# An antibody Fv against a Pedobacter DUF2147 protein

The starting design was an antibody Fv set against a DUF2147 domain-containing protein from an unclassified Pedobacter. All structures and outcomes here were computed, not measured.

Target sequence: MKAFVICFIILTTSTYSAFSQKEDAILGKWISSRETEKIEIYKKDNKFFGKLIWLKDSVDNDQKPLKDIHNPDGSLKGRSLIGIDILKNLSYGRRNIWRGGTSYDTKSGRSYNCQVALPDSSSLNVRKFFGLAIMGRTENWKRLSD

Starting design: VH: QVQLQESGPGLVKPSETLSLTCTVSGGSISSGNYLWGWIRQPPGKGLEWIGSIYRTGTTFYNPSLKSRVTISVDTSKNQFSLKMNSMTAADTAVYYCARQNIFTILGPDSEPTLAFDYWGQGTLVTVSS VL: QSALTQPPSVSGAPGQRVAISCTGSSANNLALEYVHWYQQLPRTAPKLLIYGDSNRPSGVPDRFSGSQSGTSASLVITGLQPEDEADYFCQSYSLFTNTSVFGTGTKVTVL

The predicted pose of the binder on its target:
């Protein structure tokens, strides 16, 4: 009986197809306009979350991973910053806007109301506000390839 | 009934600073959640938003004009003002002050939008030597 | 900074229907923003006609209507009357940039 040698080259490329639903358009990886943070936006229970996946300055003065030391919940202060959700509970409305969520600022330990818009496929506007939305601030994030 | 009236010089020399004041009557700048805006219209042309101010002094500016515009508010006089530096002939226009109302659009979006619901009569400012 | 694009002029006979389009630029995505409309009669200040795409302030006749679809907004005047002869401007507001942008304006002529 002949032995067939099948050489399988398994090309494991994670290619993401174009999103089929409007609400899923914000999924993926994004970098802040100052290029100091990267997040991954993911979907859970029909809500959208942004997980902190990278920091430009990822260690403290002792070369240890940055911790969530400013968190108002003392039981959370010991957790690593990498891996926490900084965007939470965003819901798709219409007009490529996700609303009703919160944004956690790791430097102040404060949480803000949050709205997110996708003006085009590669730009993400993240608006943080307390009280009146018109008094908030908007930061533009850029989509990371792949 | 809220009324707005512009006042200031109608003629400004090139490179000088325009200074306009809007006096509000029939309502108070210090109450409610309104912004107070300046809009201009060159003769025979369209409208251009210059900027707006909230009663606390927080300002919002047209990015293309921001470097030379200052808007201020004096709630004790029920007035707000425009200063625009480095005037040129291209700045010749009718200048309006207006109240910028915060509308909440009900529905799935339920978010605010801003539109100008009361306007002054406008004042022509000519930039000429 | 880019104005919203409107046709320079439209015309109609009394009783007819006219429509005015308003389209965004690369800097002003109307798919994300509410659109407002103003009427400016000759030698007068603008007057708010429509807000939030389609809402009429008190005192505005129901022959004025607004709509928004995709990247474009529209003002429709039915039953055109001589007093409707005026300039009409659209305006968008962006919460994300806190900016207001006006359209180029449309002159409506009643024939």
């Amino acid at each position: 009986m002949k032995a067939f040698v099948i050489c399988f080259i398994i090309l494991t490329t994670s290619t993401y197809s174009a999103f089929s639903q409007k609400e899923d358009a914000i999924l993926g990886k994004w970098i802040s306009s100052r290029e100091t943070e990267k997040i991954e936006i993911y979907k859970k229970d029909n809500k959208f979350f942004g997980k902190l996946i990278w920091l430009k300055d990822s260690v403290d003065n002792d070369q240890k991973p940055l911790k969530d030391i400013h968190n108002p919940d003392g039981s959370l202060k010991g957790r690593s910053l990498i891996g926490i959700d900084i965007l939470k509970n965003l819901s798709y409305g219409r007009r490529n806007i996700w609303r009703g969520g919160t944004s956690y600022d790791t430097k102040s330990g404060r949480s803000y109301n949050c709205q997110v818009a996708l003006p085009d496929s590669s730009s993400l506007n993240v608006r943080k506000f307390f009280g009146l939305a018109i008094m908030g601030r908007t930061e533009n994030w850029k989509r990371l390839s792949d | 009934q809220v009324q707005l009236q512009e006042s200031g010089p109608g003629l400004v020399k090139p490179s000088e600073t325009l200074s306009l004041t809007c006096t509000v009557s029939g309502g108070s700048i210090s109450s409610g959640n309104y912004l107070w805006g300046w809009i201009r219209q060159p003769p025979g042309k369209g409208l251009e938003w210059i900027g707006s101010i909230y009663r606390t002094g927080t300002t919002f500016y047209n990015p293309s004009l921001k470097s030379r515009v200052t808007i201020s508010v004096d709630t004790s006089k029920n007035q707000f003002s425009l200063k625009m530096n480095s005037m040129t002939a291209a700045d010749t226009a009718v200048y309006y002050c207006a109240r910028q109302n915060i509308f909440t659009i009900l529905g799935p979006d339920s978010e605010p939008t801003l539109a100008f619901d009361y306007w002054g009569q406008g004042t022509l400012v000519t930039v000429s030597s | 900074q880019s104005a919203l694009t409107q046709p320079p002029s439209v015309s109609g006979a009394p009783g007819q229907r006219v429509a005015i389009s308003c389209t965004g630029s690369s800097a002003n995505n109307l798919a994300l923003e509410y659109v407002h409309w103003y009427q400016q009669l000759p030698r007068t200040a603008p007057k708010l006609l429509i807000y939030g795409d389609s809402n009429r302030p008190s005192g505005v006749p129901d022959r004025f209507s607004g709509s928004q679809s995709g990247t474009s907004a529209s003002l429709v005047i039915t039953g055109l009357q001589p007093e409707d002869e005026a300039d009409y401007f659209c305006q968008s507001y962006s919460l994300f940039t806190n900016t207001s942008v006006f359209g180029t304006g449309t002159k409506v002529t009643v024939l």

Numbering runs sequentially along each chain. Binder residues are marked heavy or light, and unmarked residues belong to the target.

Heavy D109 and E111 formed salt bridges in the target's R94/R99 region, and light D53 paired with R95. Heavy Y54, T58 and I102 rested against helical I134 and M135, while light CDR-L3 lay across neighbouring strands. Each candidate was compared with the working design, the best found up to that point.

## Light L95G/F96V

Light L95G/F96V was predicted to leave a far poorer binder. In CDR-L3, light L95 had packed against R127, A133 and I134, and light F96 had covered a broad surface including I97, A117 and T138. No reliable pose emerged, but shrinking both side chains probably removed much buried surface.

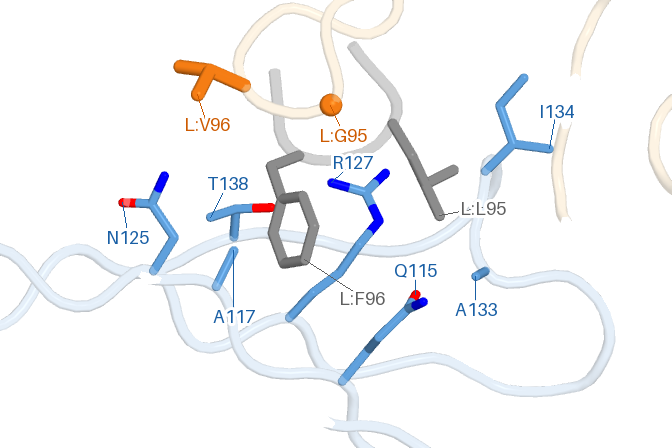
Light L95G/F96V near target A117, R127, I134 and T138, with old side chains gray, new ones orange and target residues blue. In every panel, a dashed line is a polar contact in that particular model; only those that persist from model to model count as bonds in the text.

## Heavy D109E, light L32K

The predicted consequence of heavy D109E with light L32K was weakened binding. Heavy D109 (CDR-H3) had paired with R94 and R99, and light L32 (CDR-L1) had rested on N96 and P119. The candidate's placement was uncertain, though lysine may have been unwelcome near so many arginines.

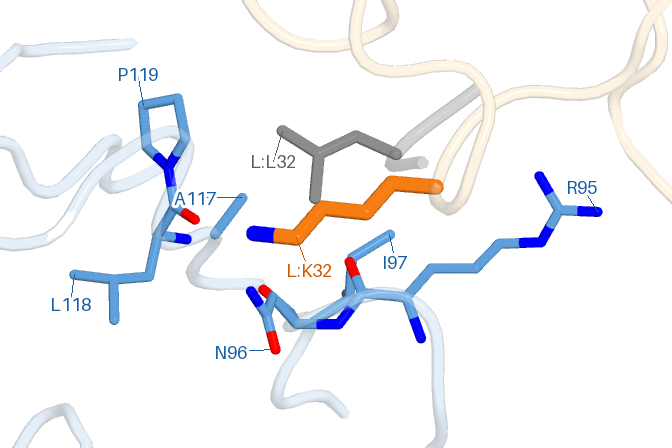
Light L32K near target R95, N96 and P119, with the variant laid onto the earlier pose.

## Heavy D109L, light D53E

Heavy D109L with light D53E seemed, in the model, to disfavor complex formation. Leucine could not keep the salt bridges of heavy D109, while glutamate lengthened the CDR-L2 partner of R95. Without a dependable pose, lost charge pairing was only a plausible explanation.

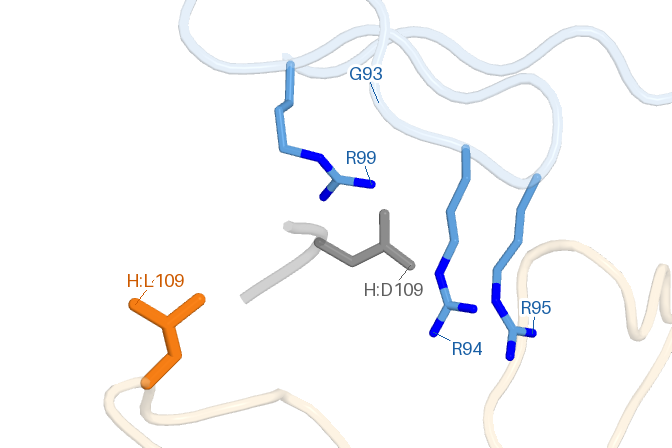
Heavy D109L near target R94 and R99, with the variant laid onto the earlier pose.

## Heavy I102V, light L95P

With heavy I102V and light L95P, predicted affinity decreased. Both original residues had touched I134. Valine shortened the reach of CDR-H3, and proline may have disturbed the CDR-L3 backbone that bonded to R127, but the new arrangement was unresolved.

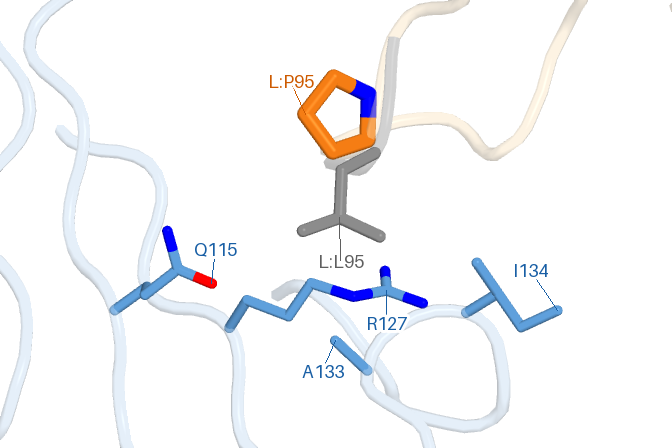
Light L95P near target R127, A133 and I134, with the variant laid onto the earlier pose.

## Heavy F60M/P112V

For heavy F60M/P112V, modelled binding deteriorated. Heavy F60 (CDR-H2) had only grazed I134 and M135, and heavy P112 (CDR-H3) had grazed A133. The candidate could not be placed reliably, and such faint contacts did not explain the loss.

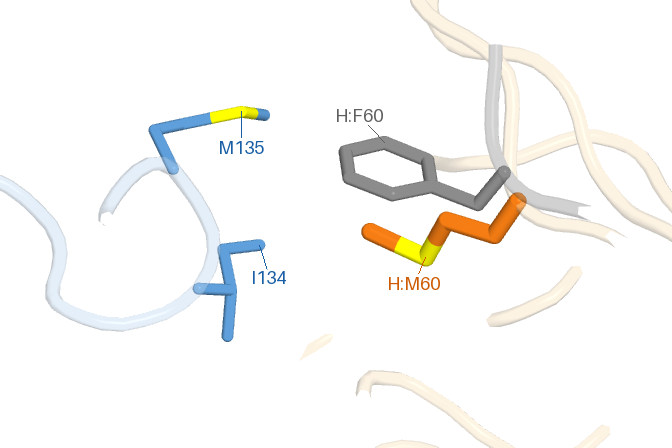
Heavy F60M near target I134 and M135.

## Heavy N33F/F60N

Heavy N33F/F60N behaved in prediction as a compromised binder. It added an aromatic ring in CDR-H1, where heavy N33 had brushed L132, and removed one beside I134 and M135. With no trustworthy pose, the cause stayed unclear.

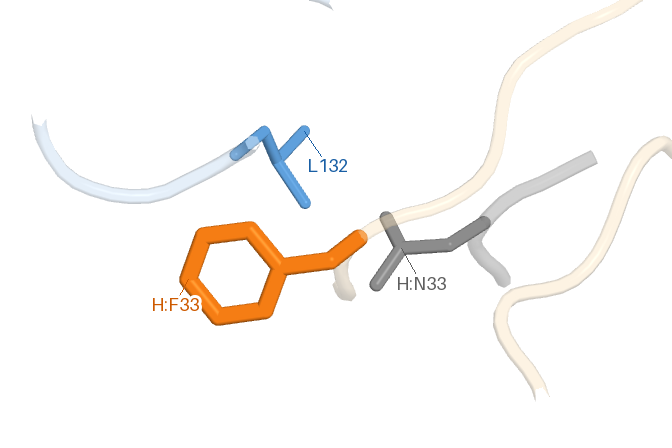
Heavy N33F near target L132.

## Heavy F60Y, light Y34P

Heavy F60Y with light Y34P was predicted to give a poorer binder. The heavy edit added a hydroxyl near I134 and M135, and the light edit removed a CDR-L1 ring that had lain against R95. The pose was uncertain, and neither edit could be blamed alone.

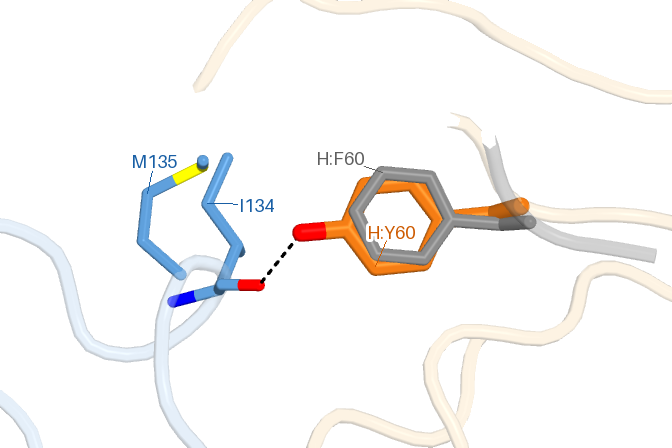
Heavy F60Y near target I134 and M135.

## Light L32Q/E33S

The computed consequence of light L32Q/E33S was strengthened binding. Light L32 had rested on N96 and P119, whereas glutamine packed against I97 and A117 and hydrogen-bonded to the L118 backbone. Light S33 lost its predecessor's backbone bond to R95, while light Y93 gained contact with I134. The amide perhaps suited the exposed loop backbone. Both edits entered the working design.

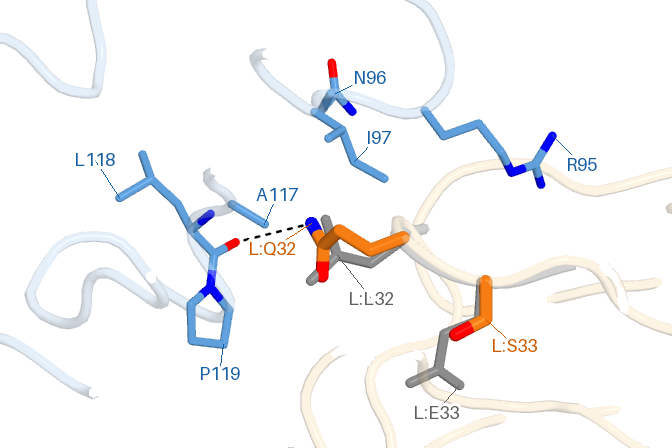
Light L32Q/E33S near target R95, I97, A117 and L118.

## Heavy I102V, light A31L

Heavy I102V with light A31L appeared to disfavor the predicted complex. Valine lost steady contact with I134, and in CDR-L1 light L31 only skimmed R95 and P119, much as alanine had skimmed R95. Packing was apparently surrendered for little return.

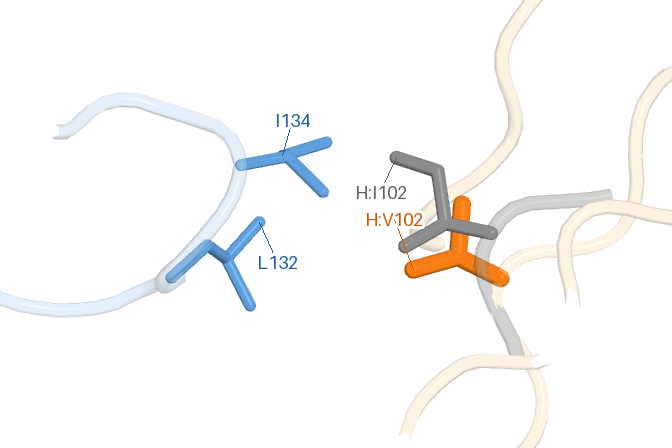
Heavy I102V near target L132 and I134.

## Heavy E111G, light S33G

After heavy E111G and light S33G, expected affinity fell. Glycine removed the salt bridge from heavy E111 (CDR-H3) to R99, while light position 33 remained marginal. Heavy I102 also lost its packing on I134. New contacts elsewhere, including heavy L114 on I134, apparently did not compensate.

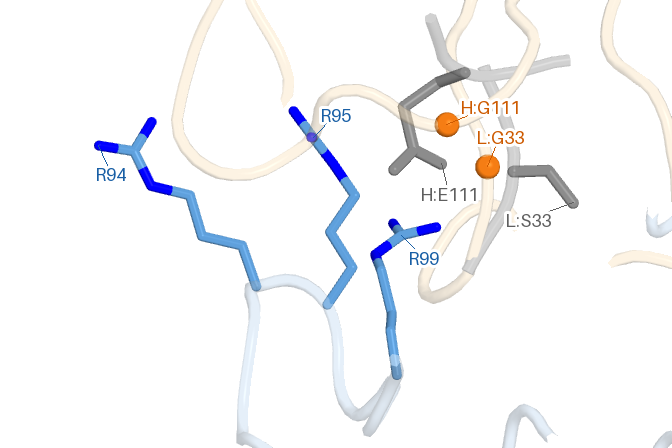
Heavy E111G and light S33G near target R94, R95 and R99.

## Heavy I102L, light S33H

For heavy I102L with light S33H, computed binding worsened. Leucine reached L132 as well as I134, and light H33 made a backbone hydrogen bond to R95. However, heavy L35 left I134, heavy Y54 left L132 and light Q32 left I97. Local gains may have cost the neighbours their fit.

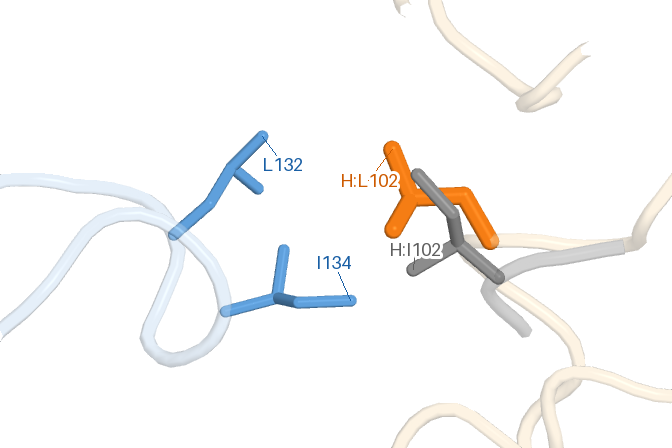
Heavy I102L near target L132 and I134.

## Light A31E/Y34P

Light A31E/Y34P behaved in the model as an improved binder. Light E31 lightly touched R95 and N96. Proline kept the packing on R95 but lost tyrosine's hydrogen bond to R94. Heavy E111 gained a salt bridge with R95, although heavy D109 lost its bridge to R94.

Extra negative charge plausibly suited this basic region. Light Y34P had earlier belonged to a losing pair, so its effect could not be separated from its context. Both edits were carried forward.

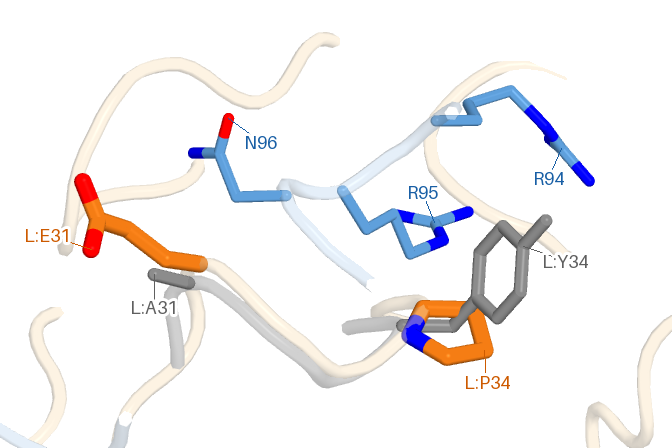
Light A31E/Y34P near target R94, R95 and N96.

## Heavy F60R/P112D

Heavy F60R/P112D was predicted to yield a better binder. In the working design, heavy F60 had packed against I134 and M135. Arginine instead hydrogen-bonded to the I134 backbone, despite lying near positively charged R127. Aspartate kept proline's contact with I134, and heavy L114 joined it there.

Light N98 lost its own bond to that backbone, so the net gain was hard to assign. Both edits joined the working design.

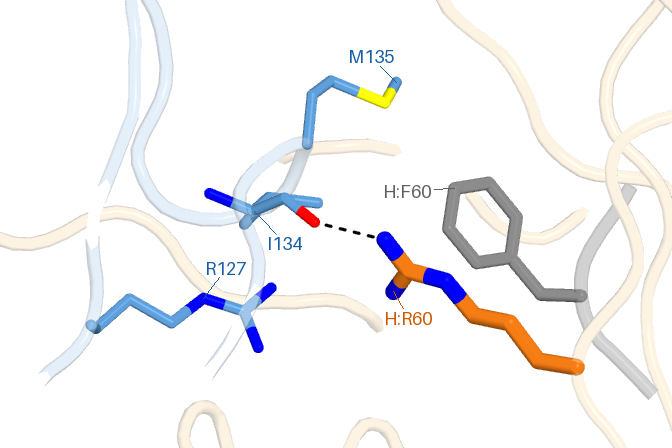
Heavy F60R near target R127, I134 and M135.

## Light S33Q/D53N

The modelled consequence of light S33Q/D53N was greatly weakened binding. Neither new residue held steady contact, and neutral asparagine gave up the salt bridge to R95. Heavy E111 and light P34 also lost their packing on R95, suggesting that the arrangement around this arginine had loosened.

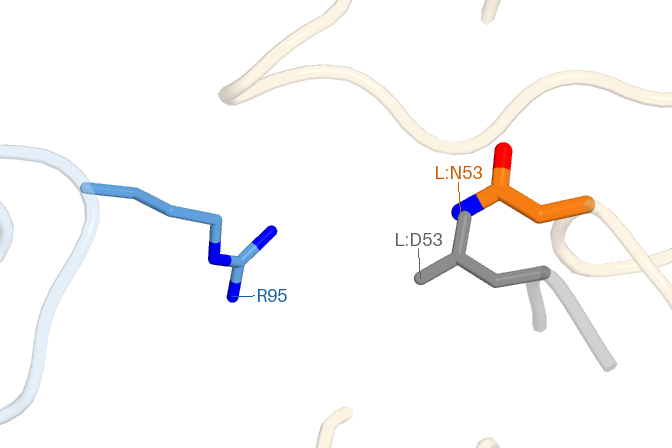
Light D53N near target R95.

## Heavy R60Q/E111R

In prediction, heavy R60Q/E111R seemed to strongly disfavor complex formation. Glutamine lost the bond to the I134 backbone. Heavy E111 had paired with R94, R95 and R99, whereas arginine packed on R95 and I97, putting like charges together. Light D53 also lost its salt bridge. Charge reversal was a likely contributor.

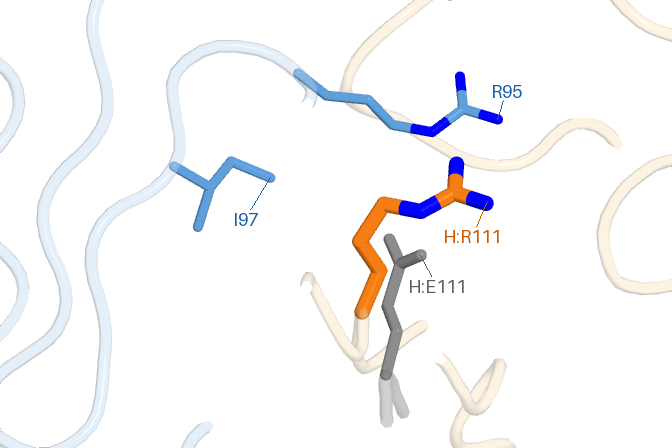
Heavy E111R near target R95 and I97, with the old binder laid onto the new pose.

## Light S33L/Y93G

As a result of light S33L/Y93G, predicted affinity dropped sharply. Leucine, like serine, scarcely reached R95, while glycine removed the CDR-L3 ring from I134. Heavy D112 lost contact with I134 and light L95 with A133, so the ring may have supported packing around the helix.

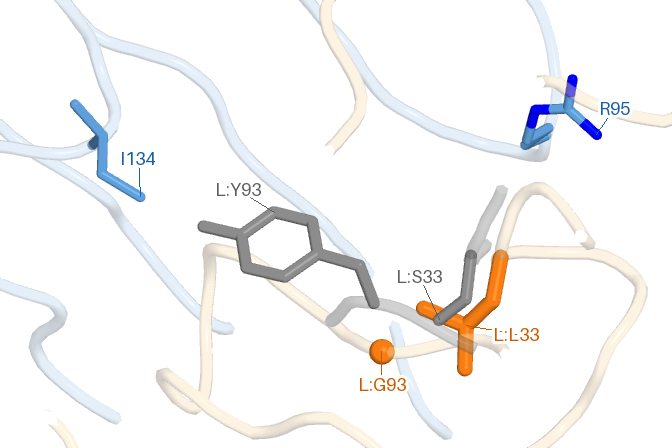
Light S33L/Y93G near target R95 and I134.

## Heavy D109G, light P34T

For heavy D109G with light P34T, modelled binding deteriorated greatly. Heavy D109 had packed against R94 and R99 and bonded to the R94 backbone. Glycine instead made a backbone bond to Q115, and heavy D112 left I134. Threonine still rested on R95, so a rearranged CDR-H3 was the likelier cause.

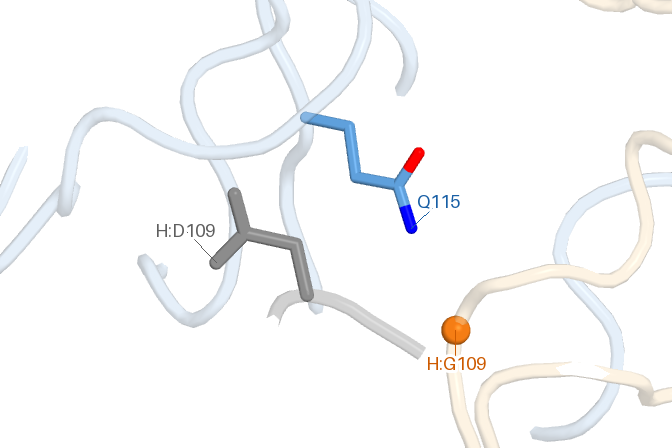
Heavy D109G near target Q115, with the old binder laid onto the new pose.

## The final design

The best design combined heavy F60R/P112D with light A31E/L32Q/E33S/Y34P. It was predicted to bind far better than the start, with a confidently modelled interface in which light E31 also formed a salt bridge with K22 and a hydrogen bond with N96.

Final design: VH: QVQLQESGPGLVKPSETLSLTCTVSGGSISSGNYLWGWIRQPPGKGLEWIGSIYRTGTTRYNPSLKSRVTISVDTSKNQFSLKMNSMTAADTAVYYCARQNIFTILGPDSEDTLAFDYWGQGTLVTVSS VL: QSALTQPPSVSGAPGQRVAISCTGSSANNLEQSPVHWYQQLPRTAPKLLIYGDSNRPSGVPDRFSGSQSGTSASLVITGLQPEDEADYFCQSYSLFTNTSVFGTGTKVTVL

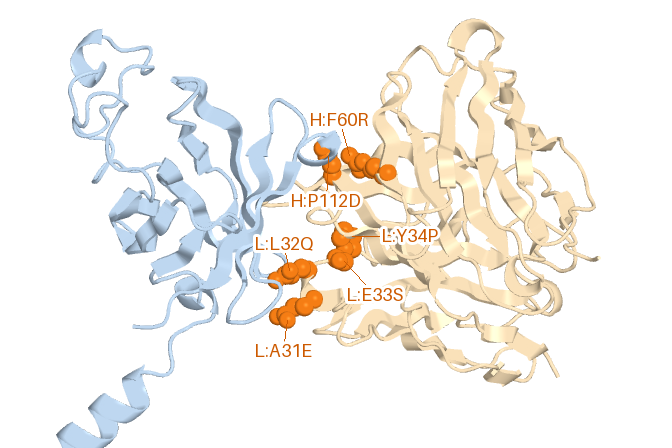
The whole final complex, with the target pale blue, the binder pale orange and side chains changed from the start as orange spheres.

## What the target wants

The predictions favored acidic side chains facing R94, R95 and R99: glutamate at heavy 111 and aspartate at heavy 109 and light 53. They favored substantial nonpolar surface around I134 and M135, from heavy Y54, I102 and L114 and light Y93 and L95, with the ring of light F96 across the strands. Side chains able to hydrogen-bond to target backbone, light Q32 at L118 and heavy R60 at I134, completed the interface.

The predictions disfavored pairs of edits that removed or reversed those negative charges, shrank the packing residues or replaced heavy I102. Even charge-preserving swaps appeared only in losing candidates. Because every edit came with a partner, these preferences remained inferences about individual positions.